# A helical minibinder against an NlpC/P60 domain

The starting design is a 72-residue minibinder that rests its first and third helices against an NlpC/P60 domain-containing protein from Bacteroidota. All structures and binding effects here are model predictions, so experiments might show otherwise.

Target sequence: MGTSNNSDISIHNGITMNPVDRVKDKEAAKINPTEGNTLQKKYASMLGVLPNMLHNFSLYQFIDEWYGVRYRYGGTDKSGIDCSAFVQRLYEQVFGTDVVRTAFEQFQSVDLMKNINNLREGDLVFFRIHRKRISHVGIYLVNNFFVHASLSQGVMISNLNEDYWQRFFAGAGRVMHDNG

Starting binder: QIDLSDDEFTKKMEIAFLEFLDELKEAKKNGASKEFLKKLMRKGLKALKKKFPGFDEDDAAFVKYEFRLVLR

Co-folded model of the target and the binder:
């Protein structure tokens, strides 16, 4: 959380070397209260919740920056990204946590939930679309919405209550946070 | 028949589908009608079923869902 000052109400403590790179990473979204309200309103409308329920501004700034980035098998950046690499980029940028590369490995690495009613922002949701293996992953937001990289639309928000996602749902889990 | 592993099947099928999606997206970008896109989708679905003997109802649901997203 930053402290603002007169000459740069966008800047708070923690700026180090290249402002453009930092603005792109974590501090880009924080500073403008009007911009934050617009972002909250946009995603709250999309997620069917009140804007004051969206507290993680860096998360929604990340999602907004990446929204619509195309899918590419094996892709790891904005020129094209796959579902599990999107989880990696989001966790790295928003939560400061490294996660393993593939959806199957991610599934094996999380604390699997017994009760999906316990889903919280940031939890991973997994799907077994192709046969018996975990083949798709997304990040839970709120109100049964999750963000993921789809093959046809790229990075997008979808809802777990759709029959399609229900059909293929394979489980949900919480990333283990012993940064070790 | 030689069975592909689930990973090999999924990878090959997704690659083929991504090539087909590029065709659909290009047609949409060039102003193709919804009717034309549906025709392409039907052709693509038939081609995938022919190319991949293990292609099943779950694979078809996947292809149809992703196609519906393109039509939106």
């Amino acid at each position: 959380m930053g402290t603002s000052n007169n000459s740069d109400i966008s800047i708070h403590n923690g700026i180090t070397m290249n402002p453009v790179d930092r603005v792109k990473d974590k501090e880009a979204a924080k500073i403008n209260p009007t911009e934050g309200n617009t972002l909250q309103k946009k995603y709250a409308s999309m997620l069917g919740v009140l804007p004051n329920m969206l507290h993680n501004f860096s998360l929604y700034q990340f999602i907004d920056e990446w929204y619509g980035v195309r899918y590419r098998y094996g892709g790891t950046d904005k020129s094209g990204i796959d579902c599990s690499a999107f989880v990696q980029r989001l966790y790295e940028q928003v939560f400061g946590t490294d996660v393993v590369r593939t959806a199957f490995e991610q599934f094996q690495s999380v604390d699997l939930m017994k009760n999906i009613n316990n889903l919280r922002e940031g939890d991973l949701v997994f799907f077994r679309i192709h046969r018996k293996r975990i083949s798709h992953v997304g990040i839970y937001l709120v109100n049964n919405f999750f963000v993921h990289a789809s093959l046809s639309q790229g990075v997008m928000i979808s809802n777990l209550n759709e029959d399609y996602w229900q059909r293929f749902f394979a489980g949900a889990g919480r990333v283990m946070h012993d940064n070790g | 028949q030689i069975d592909l592993s689930d990973d090999e099947f999924t990878k090959k099928m997704e690659i083929a589908f991504l090539e087909f999606l590029d065709e659909l997206k290009e047609a949409k970008k060039n102003g193709a009608s919804k009717e034309f896109l549906k025709k392409l989708m039907r052709k693509g679905l038939k081609a995938l079923k022919k190319k991949f003997p293990g292609f099943d109802e779950d694979d078809a649901a996947f292809v149809k869902y992703e196609f519906r997203l393109v039509l939106r």

On binder helix 1, Glu14 hydrogen-bonds to target His130, while Leu18 and Leu21 lie against target Leu151. On helix 3, Phe62 and Glu66 meet the same leucine, and Glu66 hydrogen-bonds to target Ser152. Binder Tyr65 sits against target Tyr164 and Trp165, and binder Leu69 against target Gln153 and Met156. Residues numbered above 72 always belong to the target.

## The end of helix 3

The first step puts phenylalanine in place of Leu69, and predicted affinity falls. The ring still touches Gln153 and Met156, but the binder's backbone hydrogen bond to Gln153 disappears, perhaps because the extra bulk shifts the helix end. The parent sequence, meaning the best design so far, stays unchanged.

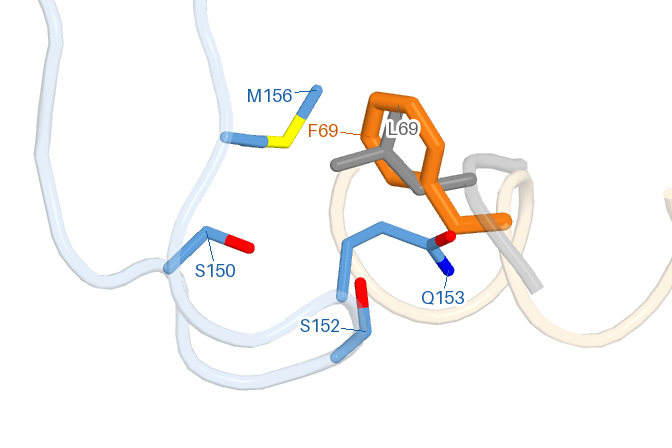
Phenylalanine in place of Leu69, with the old side chain gray, the new one orange, and target residues including Gln153 and Met156 blue. Throughout, dashed lines are the polar contacts of just the one model drawn; some don't hold up in repeat predictions, and the text doesn't count them.

Alanine in place of Asp6, with proline in place of Tyr65, is predicted to impair binding severely. No reliable pose emerges. The tyrosine hydrogen-bonds to Glu162 and Trp165, which proline cannot reproduce, and proline also disrupts helices. That seems a likelier cause than losing Asp6, which only grazes Arg133.

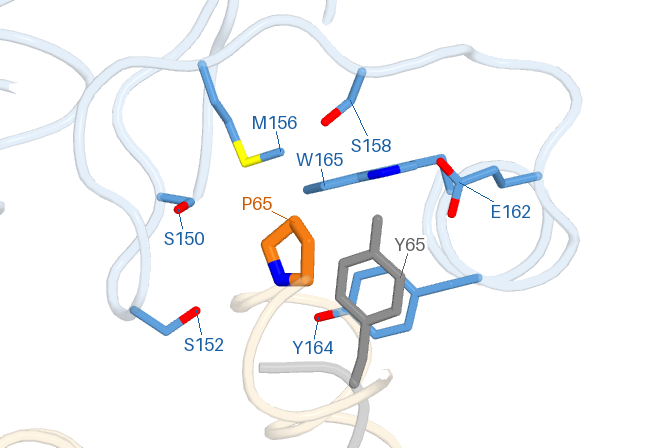
Proline in place of Tyr65, laid onto the earlier design's pose beside target Glu162, Tyr164 and Trp165.

With isoleucine in place of Lys11 and histidine in place of Leu69, the modelled interaction gets weaker. Position 11 keeps its contact with Tyr73. His69 touches Gln153 but loses the backbone hydrogen bond and the Met156 contact, suggesting that methionine prefers a nonpolar neighbour.

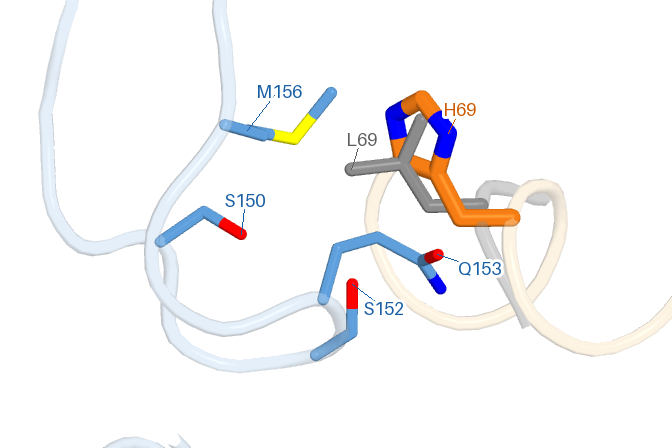
Histidine in place of Leu69, near target Gln153 and Met156.

## The Leu151 loop and the aromatic patch

Glutamine in place of Leu18 is predicted to improve binding. Like leucine, it lies against Leu151, but it also hydrogen-bonds to that residue's backbone and reaches target Tyr71. Satisfying an exposed loop backbone plausibly explains the gain, which comes even though binder Gly54, Asp56 and Asp59 lose their polar links to Arg131. Gln18 joins the parent sequence.

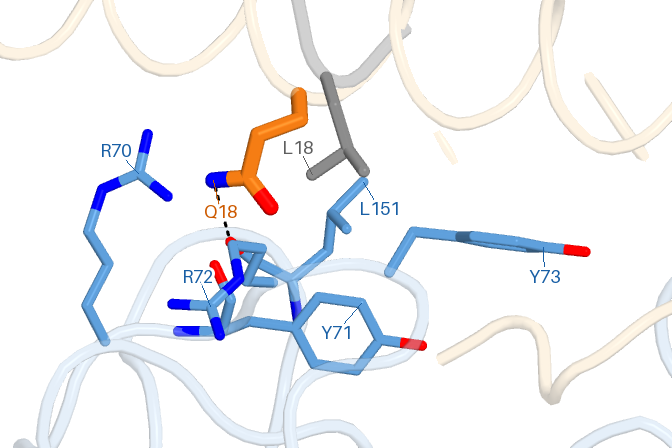
Glutamine in place of Leu18, near target Tyr71 and Leu151.

The next step combines phenylalanine in place of Tyr65 with tyrosine in place of Leu69, and comes out far behind in the prediction. The binder cannot be placed with confidence. Phenylalanine lacks tyrosine's hydrogen-bonding hydroxyl and position 69 grows bulkier, so either swap could be responsible.

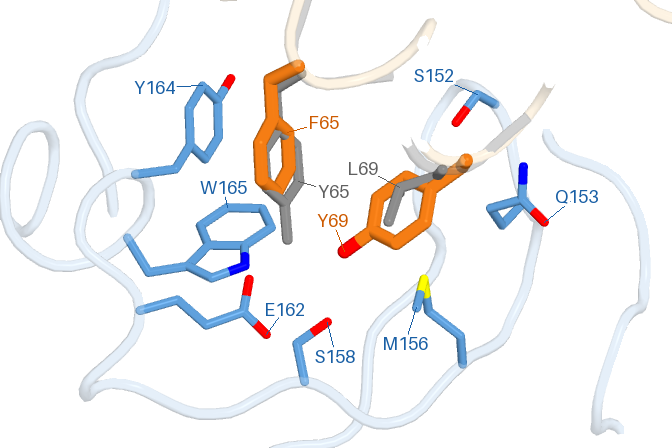
Phenylalanine in place of Tyr65 and tyrosine in place of Leu69, near target Gln153, Met156, Glu162 and Trp165.

With valine alone in place of Tyr65, predicted affinity falls sharply. The pose is uncertain, but this short, branched side chain probably cannot cover Tyr164 and Trp165, and it offers no hydrogen bond to Glu162. Position 65 therefore matters on its own.

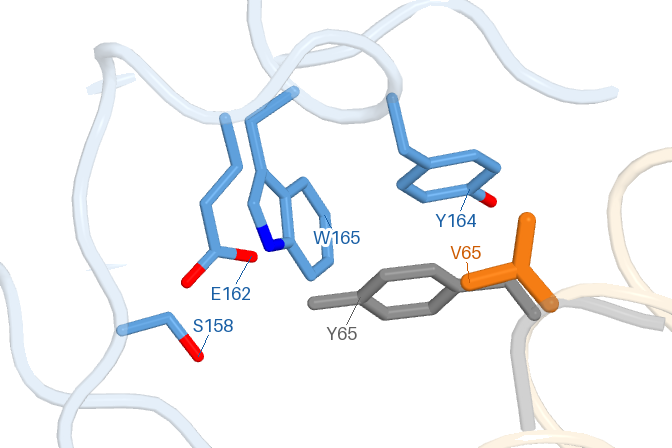
Valine in place of Tyr65, near target Glu162, Tyr164 and Trp165.

Tryptophan in place of Phe17, phenylalanine in place of Asp58 and asparagine in place of Glu66 together make the modelled interaction much weaker. No dependable complex forms. In the parent sequence, Phe17 hardly meets the target, whereas Asp58 makes salt bridges with Lys132 and Arg167, and Glu66 bonds to Ser152. Removing those carboxylates is a plausible cause.

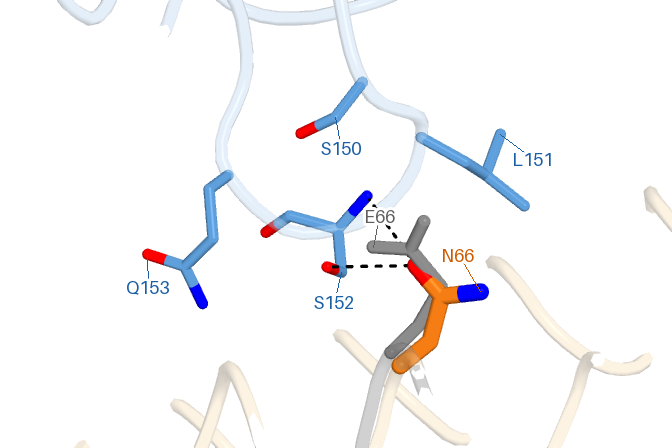
Asparagine in place of Glu66, near target Leu151 and Ser152.

## The N-terminal loop and the two helix faces

A step with valine in place of Ile2, glutamine in place of Asp3 and tyrosine in place of Leu69 lands far behind in the prediction. Ile2 only brushes Tyr73, and neither new N-terminal residue holds a contact. Tyr69 stays against Gln153 and Met156 without the backbone hydrogen bond, while binder Phe17 gains contact with Leu151. These modest changes do not fully explain the drop.

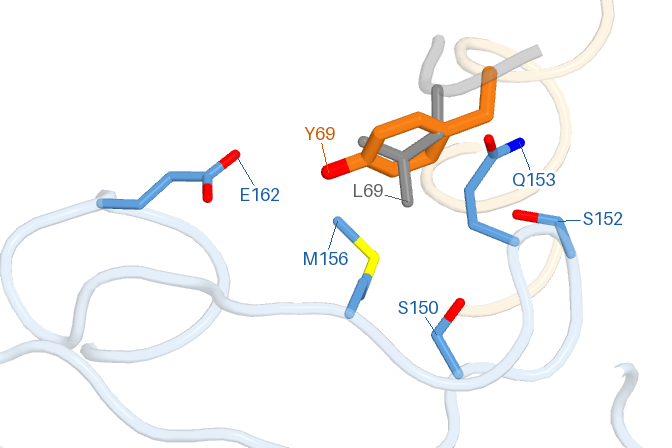
Tyrosine in place of Leu69, near target Gln153 and Met156.

Glutamine in place of Glu14, paired with methionine in place of Tyr65, is predicted to impair binding greatly. The pose is unresolved. Glutamine removes the charge beside His130, and flexible methionine may be a poor substitute for a polar ring against Trp165.

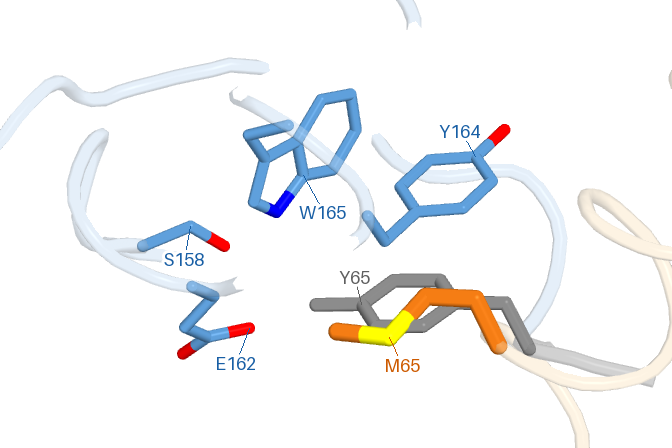
Methionine in place of Tyr65, near target Glu162, Tyr164 and Trp165.

With glutamate in place of Asp3 and histidine in place of Leu21, predicted affinity falls steeply. Position 3 has no lasting contact either way. His21 leaves Leu151 and hydrogen-bonds to the Ser152 backbone, while binder Lys25 loses its own bond there. Binder Glu66 also loses its Leu151 contact, and Leu69 its bond to Gln153. The new hydrogen bond apparently comes at its neighbours' expense.

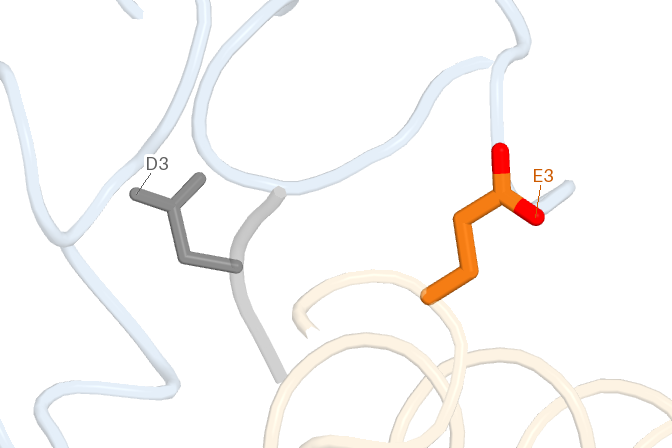
Glutamate in place of Asp3, with the old binder laid onto the new pose and no target residue close enough to draw.

Valine in place of Leu4, histidine in place of Phe17 and leucine in place of Tyr65 leave the modelled interaction far weaker. There is no trustworthy pose to inspect. Leu4's contact with Thr102 may contribute, but losing the polar ring at 65 fits the earlier valine result.

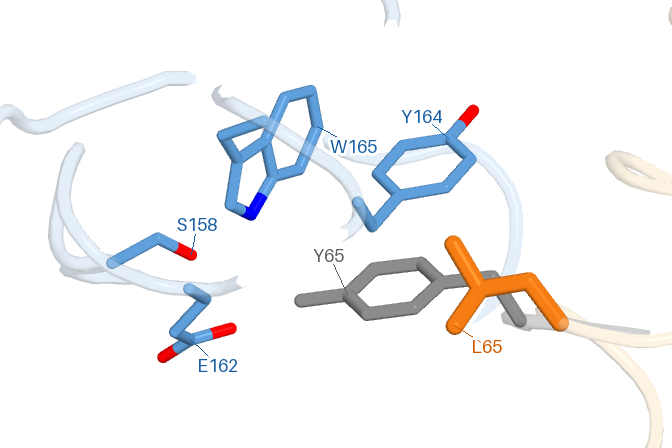
Leucine in place of Tyr65, near target Glu162, Tyr164 and Trp165.

Tyrosine in place of Leu69, now by itself, is predicted to impair binding heavily. The binder finds no settled position, perhaps because a large ring fits poorly beside Gln153 and Met156. This swap alone could account for the drops in both earlier steps that include it.

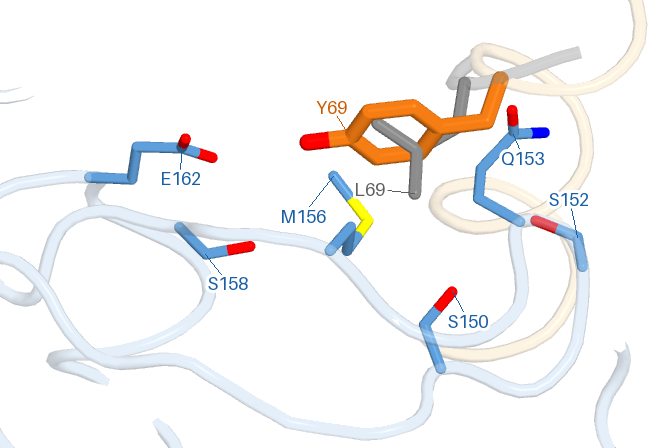
Tyrosine in place of Leu69, with target Ser152, Gln153 and Met156.

Aspartate in place of Thr10, with tyrosine in place of Gln18, sends predicted affinity far down. No clear pose results. Thr10 only skims Arg131 and Arg133 in the parent sequence, so losing the amide that bonds to the Leu151 backbone is the more obvious suspect.

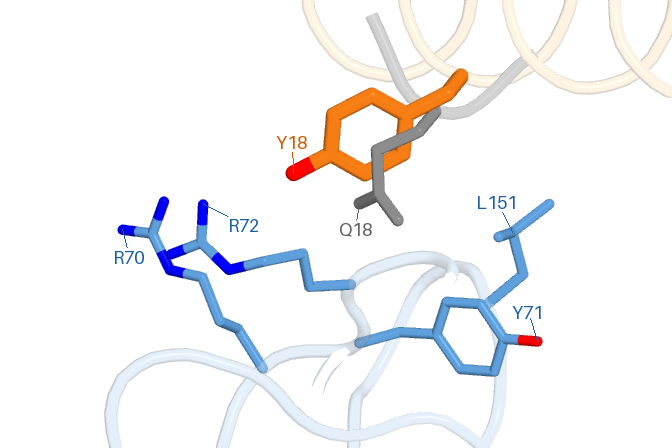
Tyrosine in place of Gln18, near target Tyr71 and Leu151.

Glycine in place of Asp59 and aspartate in place of Glu66 come out far behind in the prediction. The binding mode is again uncertain. Glycine removes a hydrogen-bond partner of His130 and may loosen helix 3, while aspartate keeps the charge but may not reach Ser152.

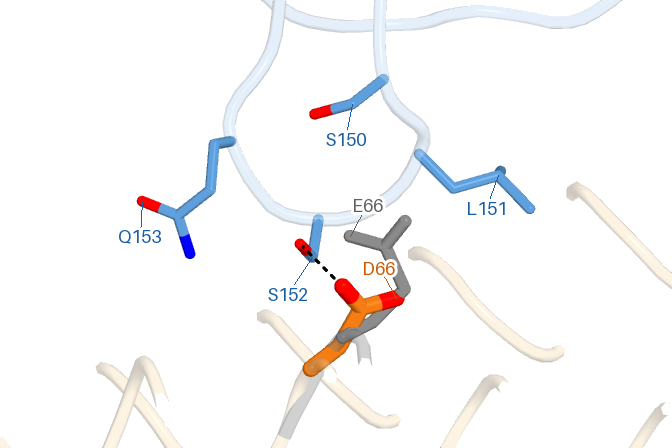
Aspartate in place of Glu66, near target Leu151 and Ser152.

With phenylalanine in place of Leu4 and glutamate in place of Leu69, the modelled interaction gets weaker. Position 4 moves from Thr102 to Gly74 and Arg101, and binder Tyr65 no longer packs against Glu162. Glu69 keeps the backbone bond to Gln153 but loses Met156, again suggesting that this nonpolar contact matters.

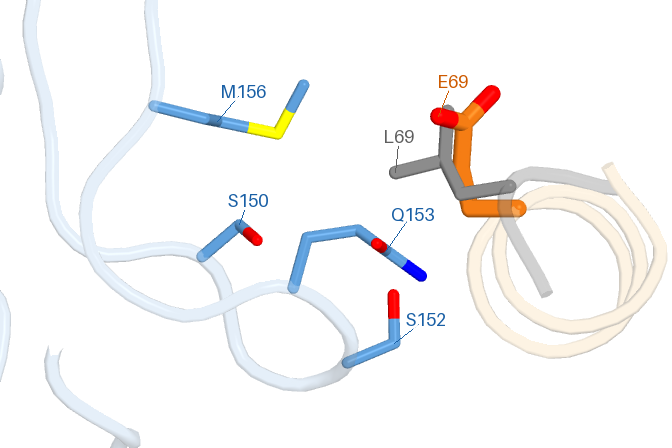
Glutamate in place of Leu69, near target Gln153 and Met156.

## Around His130 and Ser152

Histidine in place of Glu14, histidine in place of Tyr65 and isoleucine in place of Val70 together come out ahead in the prediction. His14 keeps the hydrogen bond to His130 and packs against it instead of Tyr73. Binder Ile70 rests on Ser152, which valine scarcely reaches. His65 gives up tyrosine's hydrogen bonds but stays against Tyr164 and Trp165, so a polar ring may be enough there. Binder Asp22 loses a salt bridge to target Arg70, and Leu69 its bond to Gln153. No single swap can be credited, and all three enter the parent sequence.

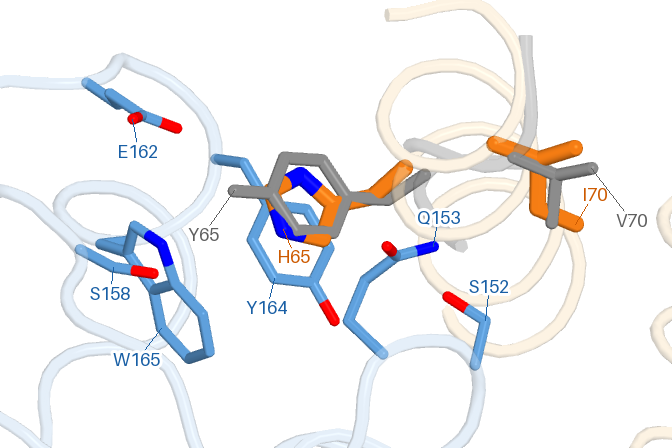
Histidine in place of Tyr65 and isoleucine in place of Val70, near target Ser152, Tyr164 and Trp165.

With isoleucine in place of Thr10 and valine in place of Leu21, predicted affinity rises. Position 10 trades a glancing contact with Arg131 for packing against His130, and Val21 touches Ser152 as well as Leu151. Elsewhere on the binder, Asp7 pairs with Arg133, Met13 meets His130 and Phe17 meets Leu151, though Gln18 loses a hydrogen bond to the backbone of target Tyr71. Helix 1 may be seating more closely. Both swaps are kept.

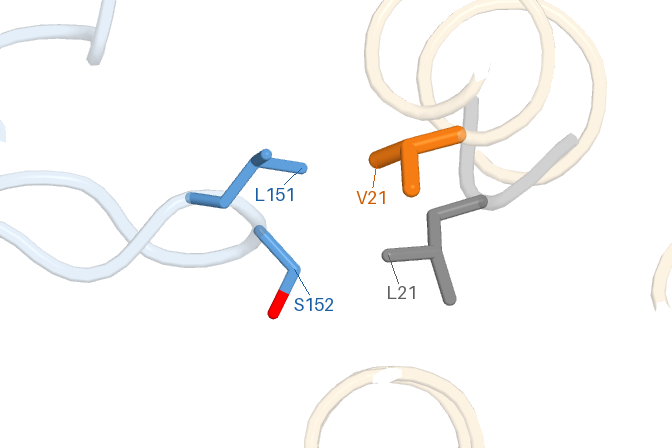
Valine in place of Leu21, near target Leu151 and Ser152.

## The whole interface

The best design carries Ile10, His14, Gln18, Val21, His65 and Ile70. Its predicted binding is far better than the starting design's, and its interface is confidently modelled.

Final binder: QIDLSDDEFIKKMHIAFQEFVDELKEAKKNGASKEFLKKLMRKGLKALKKKFPGFDEDDAAFVKHEFRLILR

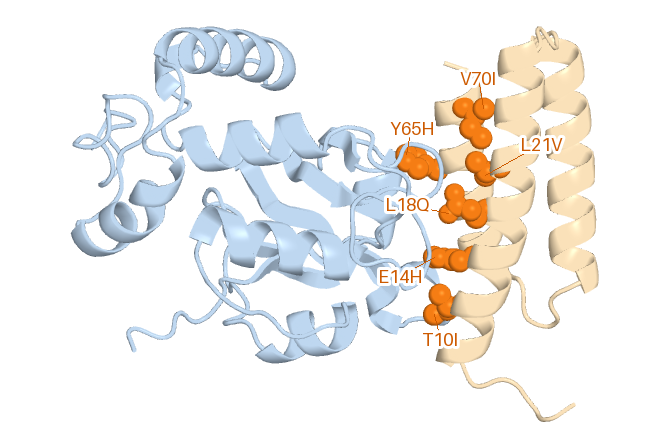
The final complex, with the target pale blue, the binder pale orange and side chains that differ from the start as orange spheres.

The predictions favor a binder that surrounds target His130 and the Leu151–Ser152 loop with two helices. On helix 1, they favor an amide at 18 that reaches the loop backbone, the only gain traced to a single swap. In combination, they also favor aliphatic side chains at 10 and 21 and a hydrogen-bonding ring at 14.

On helix 3, the favored pattern is a polar aromatic at 65, leucine at 69 against Met156, and isoleucine at 70. Phe62, never varied, stays in the middle of the interface, alongside the acids at 58, 59 and 66 that serve Arg167, His130 and Ser152. The clearest things to avoid are valine at 65 and large rings at 69. Combined swaps also argue against other nonaromatic residues at 65, polar residues at 69, tyrosine at 18, histidine at 21, and removing or shortening those acids.